Side-chain preferences of a minibinder against an E2 ubiquitin-conjugating enzyme

A phenylalanine in a surface loop, flanked by prolines and basic side chains, distinguished the site examined on the target, the N-terminal E2 ubiquitin-conjugating enzyme from Opisthokonta.

Target sequence: MASMEKRLQRELQALIRDPPEGISINPDKVTENLAEWIVDLCGAAGTLYDGETFQLQFKFGPRYPFESPEVVFIGPNVPIHPHIYSNGHICLSILTDDWSPALSVQAVCLSVVSMLSSCKVKKRPLDNTFYVKTCSDNPKKTRWWYHDDSV

Starting minibinder, 63 residues: QLTLKEVYEFFQFIGENLAKIRREHKSGKMNPDEFREALADLRDFYENVKEQEKAALAAEAEQ

In silico complex, binder last:
């Protein structure tokens, strides 16, 4: 069994046993393909996203959890937020430079819900049009192996 | 199947992540349960790379 699969099975069991409020998965779908999860997020009560439901897609590589997953909003309801681009890409440091193997699908989902809950105004990032045009060729950047050469 | 160069790159990646895990634990960013789980995950990854090293060495010996 690959080490990525062992970790993801452990995370799946923890989520089934004790699902956080506002976070849900379909365990049958996840079991069919552990390398890709679709998580339903519900906006917290009393926030700008109260009553709204979103879908967050996770894609895992073989180095997970030592490499961050690819995480994007999918489906018809991409949240309007200053740190969420209209193509579903998310500006959140734990998805890139601040990733830690101690983080998890659950931790990411809770961070995303927290980011939504702290929002004071629903608008796209100021650079949304430019980002969407330029980033489609670069869906994820791997900063931990960025190097000038073989030093 | 991995080449020996790719195997060495994975061992370097493992070393970097061990150092990162130790720093996060010492700084308090990672609690004891998270630390233990991260080390267990890293050990599992290490054992997988060791199996791929065996395969790469066997392939090298047949050339």
């Amino acid at each position: 069994m690959a080490s990525m699969e062992k970790r993801l099975q452990r995370e799946l069991q923890a989520l089934i046993r004790d699902p956080p409020e506002g976070i849900s998965i379909n365990p049958d779908k996840v079991t069919e393909n552990l390398a890709e999860w679709i998580v339903d997020l519900c906006g917290a009560a009393g926030t700008l996203y109260d009553g709204e439901t979103f879908q967050l897609q996770f894609k895992f590589g073989p180095r997970y959890p030592f490499e961050s997953p690819e995480v994007v909003f999918i489906g018809p309801n991409v949240p309007i937020h200053p740190h969420i681009y209209s193509n579903g890409h998310i500006c959140l440091s734990i998805l890139t430079d601040d990733w830690s193997p101690a983080l998890s699908v659950q931790a990411v989902c809770l961070s995303v819900v927290s980011m939504l809950s702290s929002c004071k105004v629903k608008k796209r990032p100021l650079d949304n049009t430019f980002y969407v045009k330029t980033c489609s060729d670069n869906p994820k950047k791997t900063r931990w192996w960025y190097h000038d050469d073989s030093v | 199947q991995l080449t020996l160069k790719e195997v060495y790159e994975f061992f370097q990646f493992i070393g970097e992540n061990l150092a990162k895990i130790r720093r996060e634990h010492k700084s308090g960013k990672m609690n004891p349960d998270e630390f233990r789980e991260a080390l267990a995950d890293l050990r599992d990854f290490y054992e997988n790379v060791k199996e791929q090293e065996k395969a790469a060495l066997a392939a090298e010996a047949e050339q």

That phenylalanine, target Phe66, lay against Phe13 and Asn17 of the binder's first helix and Asp41 and Leu42 of its second. The binder also met the target's basic Lys6, Arg7, Arg10 and Arg63, and its loop from Trp99 to Ala102. Each variant was made from the best design so far, the incumbent, and ranked against it. Nothing was measured experimentally; all structures and binding effects were computational predictions.

1. Phe45Trp enlarged a ring on the binder's second helix that rested against target Arg63. With this modification, predicted affinity fell sharply, and the starting design was kept. The variant could not be placed reliably on the target, so its contacts were unknown, but the indole may have been too bulky for the space beside the arginine.

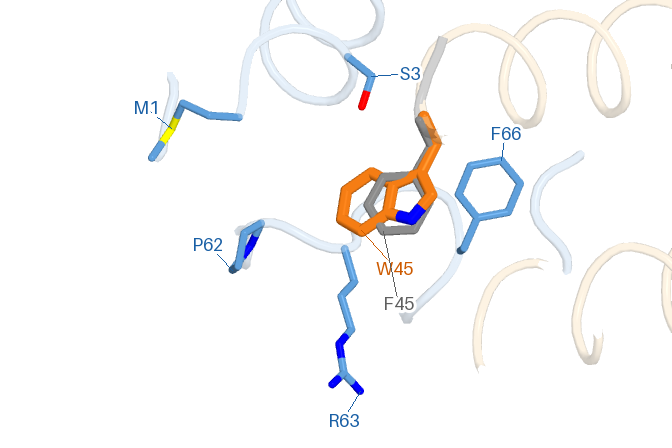
Phe45Trp, with the old side chain in gray, the new one in orange, and target Met1, Ser3, Pro62, Arg63 and Phe66 in blue. Throughout, dashed lines are the polar contacts of just the one model drawn; the text follows the consensus of the predictions, so the two can differ.

2. Glu24Asn shortened and neutralized a first-helix side chain that hydrogen-bonded to target Ser100. It yielded a binder predicted to grip the target far less firmly than the incumbent, and was set aside. No dependable model of the complex emerged. Asparagine plausibly lacked both the reach and the charge that make glutamate a good partner for a serine.

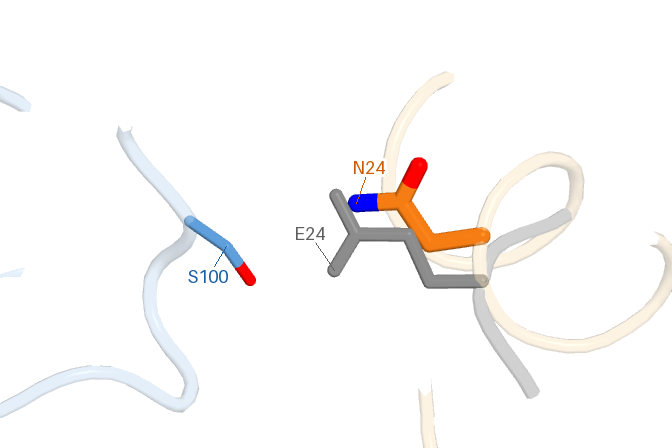
Glu24Asn beside target Ser100.

3. Lys20Ser replaced a first-helix lysine that donated a hydrogen bond to the backbone of target Trp99. The computed effect on binding was unfavorable, and the lysine stayed. The bound arrangement was uncertain, although a side chain as short as serine would probably have been unable to span the distance to that backbone.

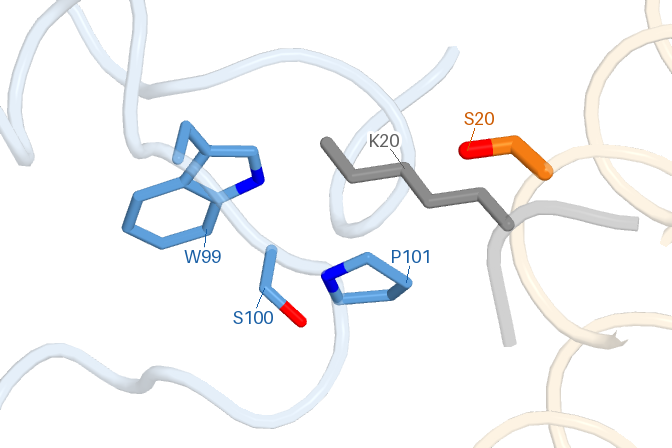
Lys20Ser with target Trp99, Ser100 and Pro101.

4. Ile21Phe put an aromatic ring on the first helix, where isoleucine had leaned on target Pro101. The modelled interaction lost much of its strength against the incumbent, which was retained. No clear binding geometry was obtained; a long, rigid ring may have crowded a loop that accommodated the more compact isoleucine.

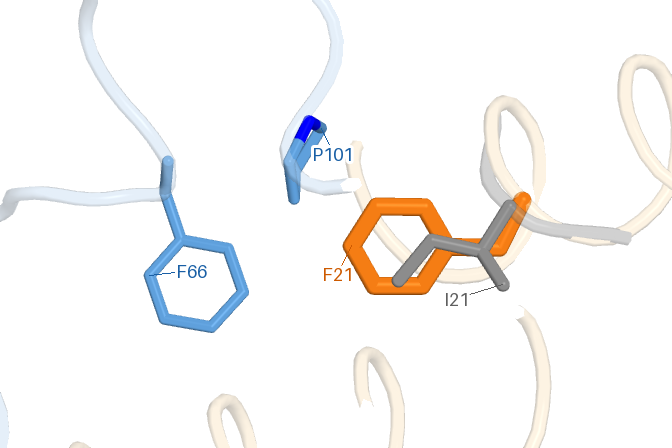
Ile21Phe with target Phe66 and Pro101.

5. Ala38Ser added a hydroxyl to a second-helix residue that only grazed target Phe66. The prediction read as a probable gain in affinity, and this variant became the incumbent. The serine lightly brushed target Phe66, Pro101 and Ala102. It may have filled a narrow gap more closely, though such faint contacts did not by themselves explain the gain.

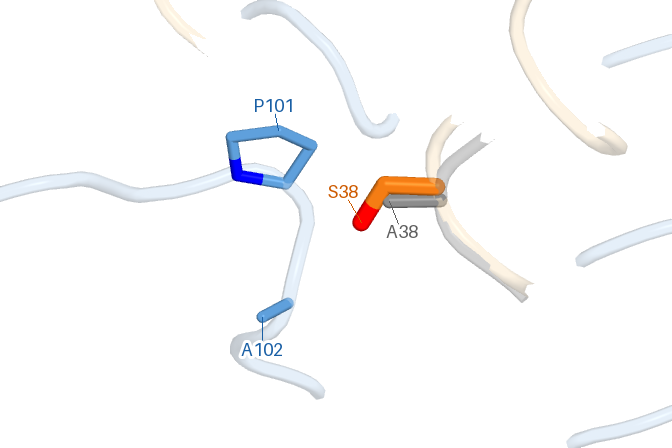
Ala38Ser beside target Pro101 and Ala102.

6. Phe45Leu removed the binder ring that, in the new incumbent, lay against target Met1, Ser3, Arg63 and Phe66. Given this mutation, the design was expected to bind worse, and it was not carried forward. Leucine kept only the contact with target Phe66, suggesting that in this background the phenyl ring's reach toward the target's arginine and amino terminus was useful.

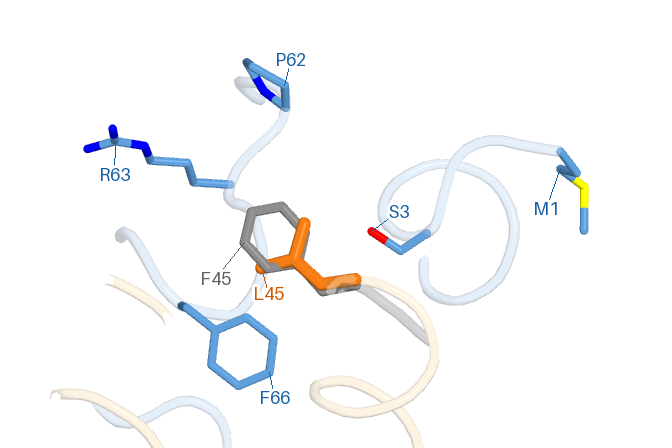
Phe45Leu among target Met1, Ser3, Pro62, Arg63 and Phe66.

7. Asn48Asp gave a negative charge to a second-helix residue that touched target Met1. Through this change the binder's predicted affinity rose, and Asp48 joined Ser38 in the incumbent. The aspartate sat against target Met1 and Ala2 and hydrogen-bonded to the backbone of Ala2 and Ser3, as well as to the Ser3 side chain. A helix begins at this point in the target, and the free backbone amides at such a start probably suited a carboxylate.

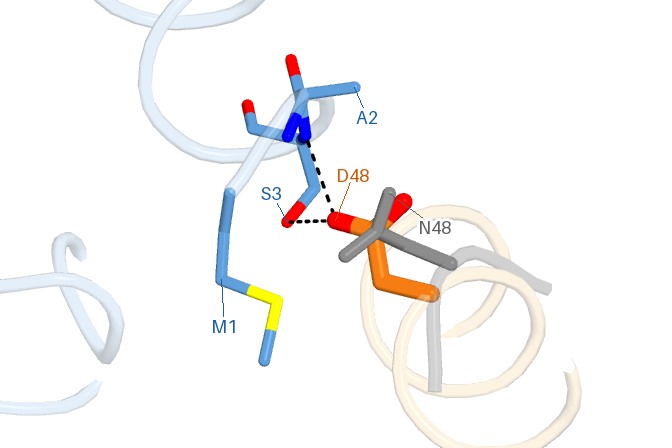
Asn48Asp with target Met1, Ala2 and Ser3.

8. Glu24Gln kept the length but removed the charge of the binder residue bonded to target Ser100. The resulting design held the target less firmly than the incumbent in the prediction, so glutamate remained. Glutamine merely skimmed target Ser100 and Pro101, without the hydrogen bond, and binder Met30 lost its contact with target Ala102. Taken with the asparagine variant, this implied that length alone was insufficient and that the carboxylate mattered.

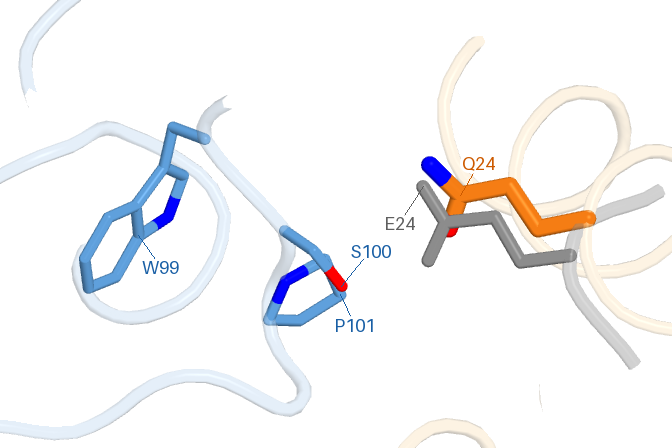
Glu24Gln with target Trp99, Ser100 and Pro101.

9. Ser38Tyr placed a phenol where the binder's serine had lightly met target Phe66, Pro101 and Ala102. For predicted binding, the change was strongly unfavorable, and serine was kept. The variant settled into no trustworthy position. The sparse contacts of serine had apparently not signified room for a large ring.

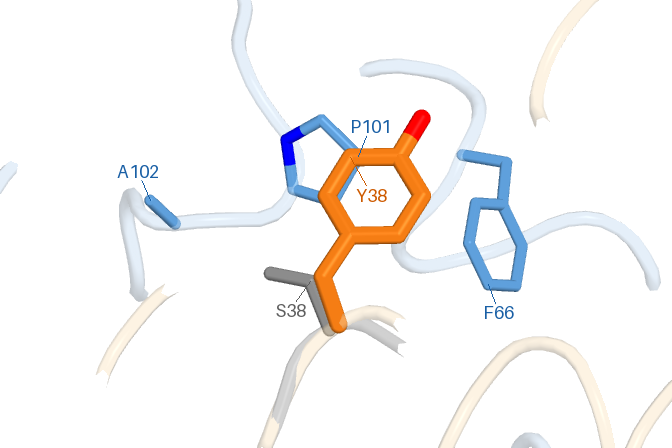
Ser38Tyr with target Phe66, Pro101 and Ala102.

10. Phe45Asp substituted a short acid for the binder ring, which at this stage contacted target Arg63 and Phe66. The computed interaction was far weaker than the incumbent's, and the mutation was dropped. The complex could not be modelled with confidence. Any attraction to the arginine was presumably outweighed by the loss of nonpolar surface and the cost of burying a charge near target Phe66.

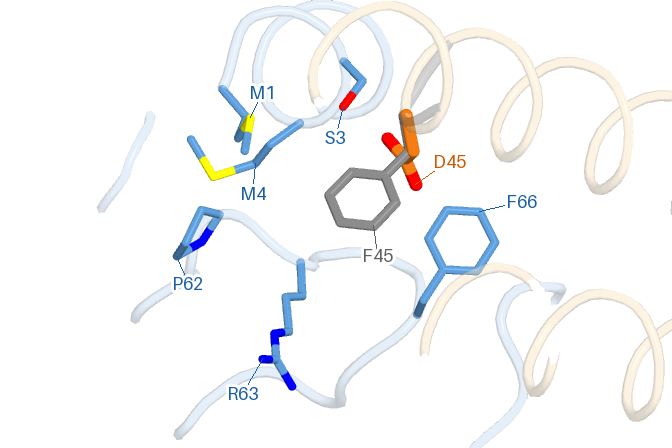
Phe45Asp, laid onto the earlier design's pose, with target Met1, Ser3, Met4, Pro62, Arg63 and Phe66.

11. Ser38Glu introduced a longer, charged side chain at the binder's glancing contact with target Phe66, Pro101 and Ala102. The calculation pointed to a large loss in affinity, leaving the incumbent in place. No reliable contacts could be assigned. Since chemically dissimilar tyrosine had fared as poorly, excess size was the simplest shared explanation, perhaps compounded here by a buried charge.

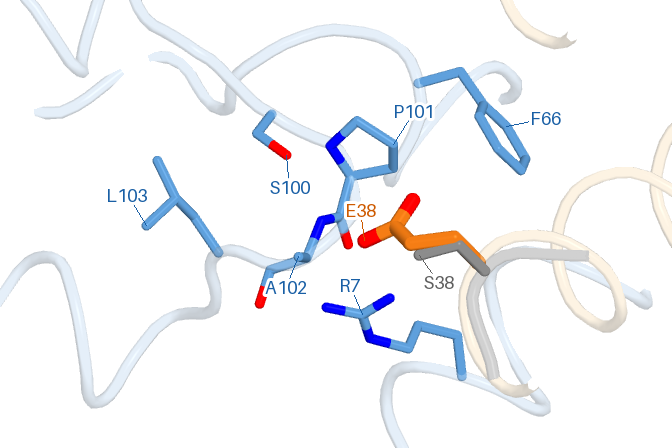
Ser38Glu, laid onto the earlier design's pose, with target Arg7, Phe66 and Ser100 through Leu103.

12. Phe45Leu was made again, now in the binder carrying Asp48, where the ring rested on target Arg63 and Phe66. With this mutation the design was expected to bind about as well as the incumbent, which was kept. Leucine contacted only target Phe66, and binder Ile21 also came to lie against that residue. This added contact, or the hold of binder Asp48 on the target's amino terminus, may have made the ring more dispensable than before.

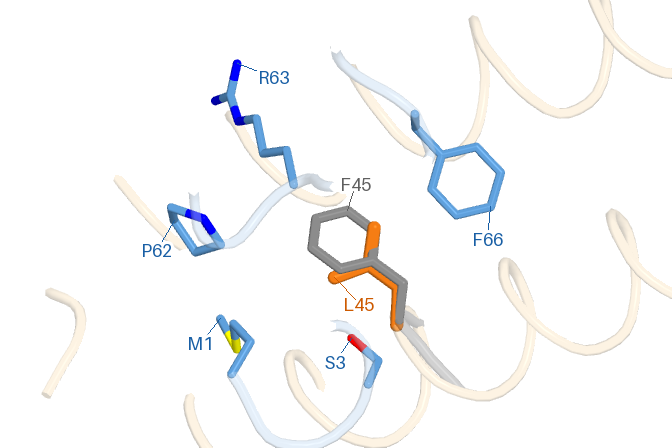
Phe45Leu with target Met1, Ser3, Pro62, Arg63 and Phe66.

13. Lys29Arg exchanged one basic residue for another in the binder's loop, where lysine only just reached target Asp98. Under this modification predicted affinity held steady, and the incumbent was unchanged. Arginine made no persistent contact with the target, consistent with a peripheral position that contributed little despite the nearby acid.

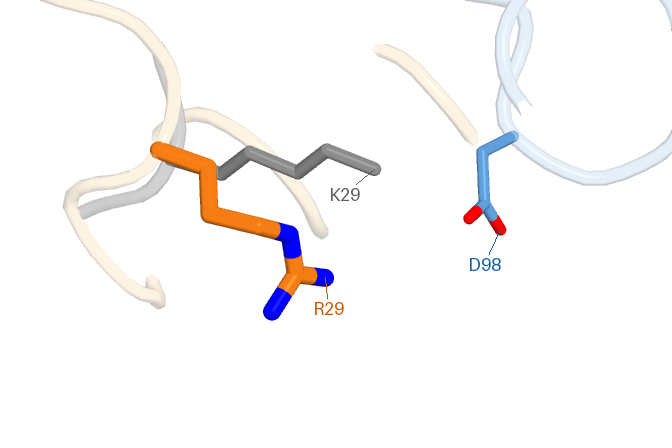
Lys29Arg and target Asp98.

14. Phe45Tyr added a hydroxyl to the binder ring adjoining target Arg63 and Phe66. It yielded a design modelled to grip about as firmly as the incumbent, and phenylalanine was retained. Tyrosine kept only the Arg63 contact. Elsewhere, binder Lys20 took the place of Ile21 against target Pro101, and binder Phe10 parted from target Arg63. The interface seemed able to absorb the hydroxyl by rearranging, with no net benefit.

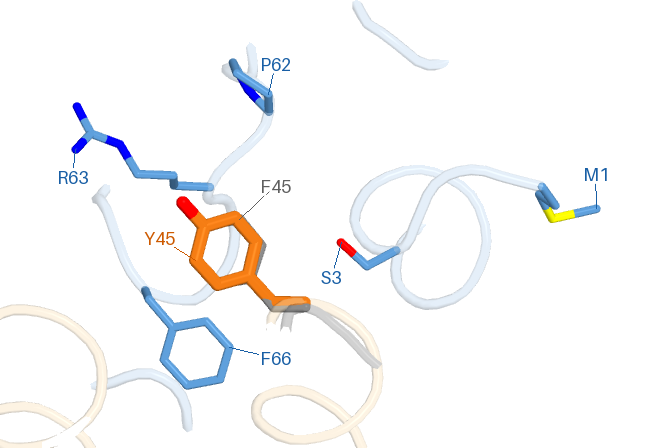
Phe45Tyr among target Met1, Ser3, Pro62, Arg63 and Phe66.

15. Asp48Leu put a nonpolar side chain in place of the binder aspartate that touched target Met1 and Ala2 and hydrogen-bonded to Ala2 and Ser3. The predicted effect was highly unfavorable, and aspartate stayed. Leucine scarcely reached target Met1, while binder Asp44 lost its packing against target Lys6 and binder Phe45 drew away from target Arg63 and Phe66. The missing hydrogen bonds had probably helped to seat this whole stretch of the second helix.

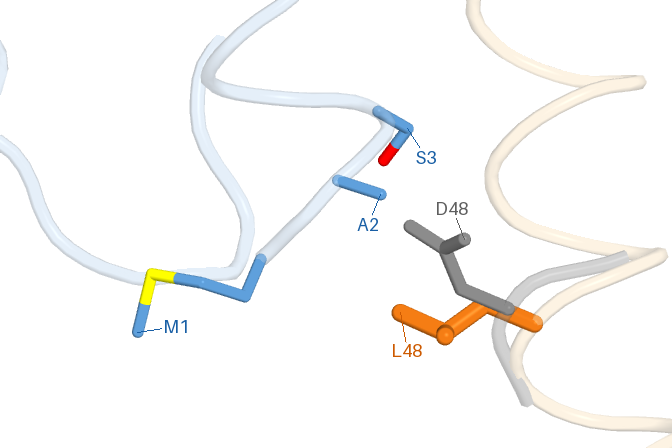
Asp48Leu with target Met1, Ala2 and Ser3.

16. Asp48Lys reversed the charge of the same binder residue, which engaged target Met1, Ala2 and Ser3. The variant's computed interaction lost a great deal of strength, and the incumbent stood. Its placement on the target was unresolved. Lysine's ammonium group cannot accept hydrogen bonds from backbone amides, and would likely be disfavored at the positive end of a helix.

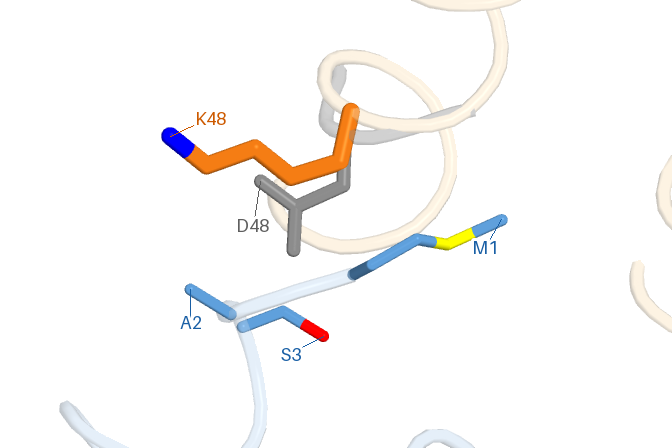
Asp48Lys with target Met1, Ala2 and Ser3.

17. Phe10Asn exchanged a first-helix ring, then lying against target Met1 and Arg63, for a small amide. The prediction indicated a probable gain in affinity, and the variant became the incumbent. Asparagine formed a hydrogen bond to target Arg63, although binder Phe45 lost its contact with target Phe66. A polar acceptor may have suited the arginine's guanidinium better than another ring, since binder Phe13 and Phe45 already covered that residue.

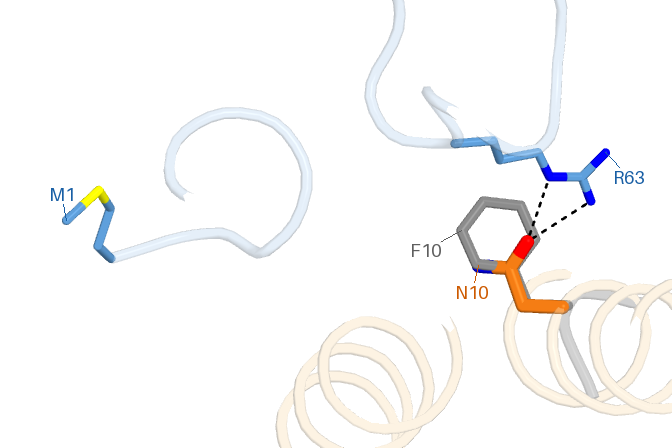
Phe10Asn with target Met1 and Arg63.

The best design of the series combined Ala38Ser, Asn48Asp and Phe10Asn. It ranked far above the starting design in predicted binding, and its interface was modelled with confidence.

Final sequence: QLTLKEVYENFQFIGENLAKIRREHKSGKMNPDEFRESLADLRDFYEDVKEQEKAALAAEAEQ

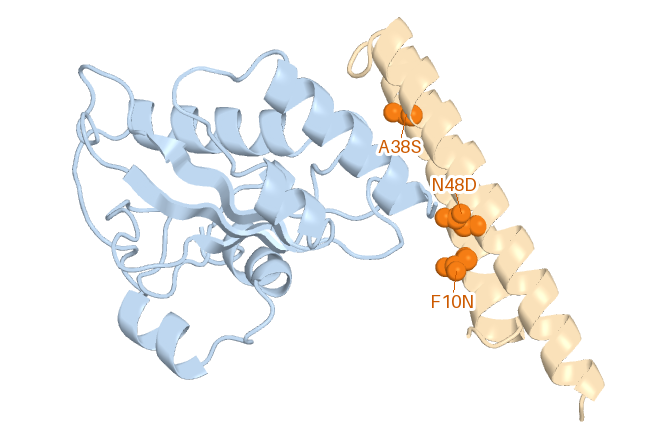
The final complex, with the target in pale blue, the binder in pale orange and the side chains that differ from the start as orange spheres.

The predictions favored a binder that surrounded target Phe66 and secured the edges of the site with polar contacts. Binder Phe13, Asn17, Asp41 and Leu42 enclosed that ring, while binder Met30 and Glu34 covered target Ala102. Salt bridges joined binder Asp41 to target Arg7 and Arg10, and binder Asp44 to target Lys6. None of these binder positions was varied, so their importance was inferred from the modelled contacts alone.

Among the binder positions that were varied, the predictions favored aspartate at 48 for the start of the target's first helix, asparagine at 10 for target Arg63, and the long, charged Lys20 and Glu24 for the target's Trp99 backbone and Ser100. Position 38 called for a small residue, preferably serine, and position 21 for isoleucine over an aromatic ring. Position 45 suited phenylalanine, with tyrosine or leucine tolerated in the presence of Asp48, while lysine and arginine served equally at 29. The changes predicted to weaken binding most, and so to be avoided, were bulk at 21 or 38, tryptophan or aspartate at 45, a short neutral amide at 24, and a nonpolar or positive side chain at 48.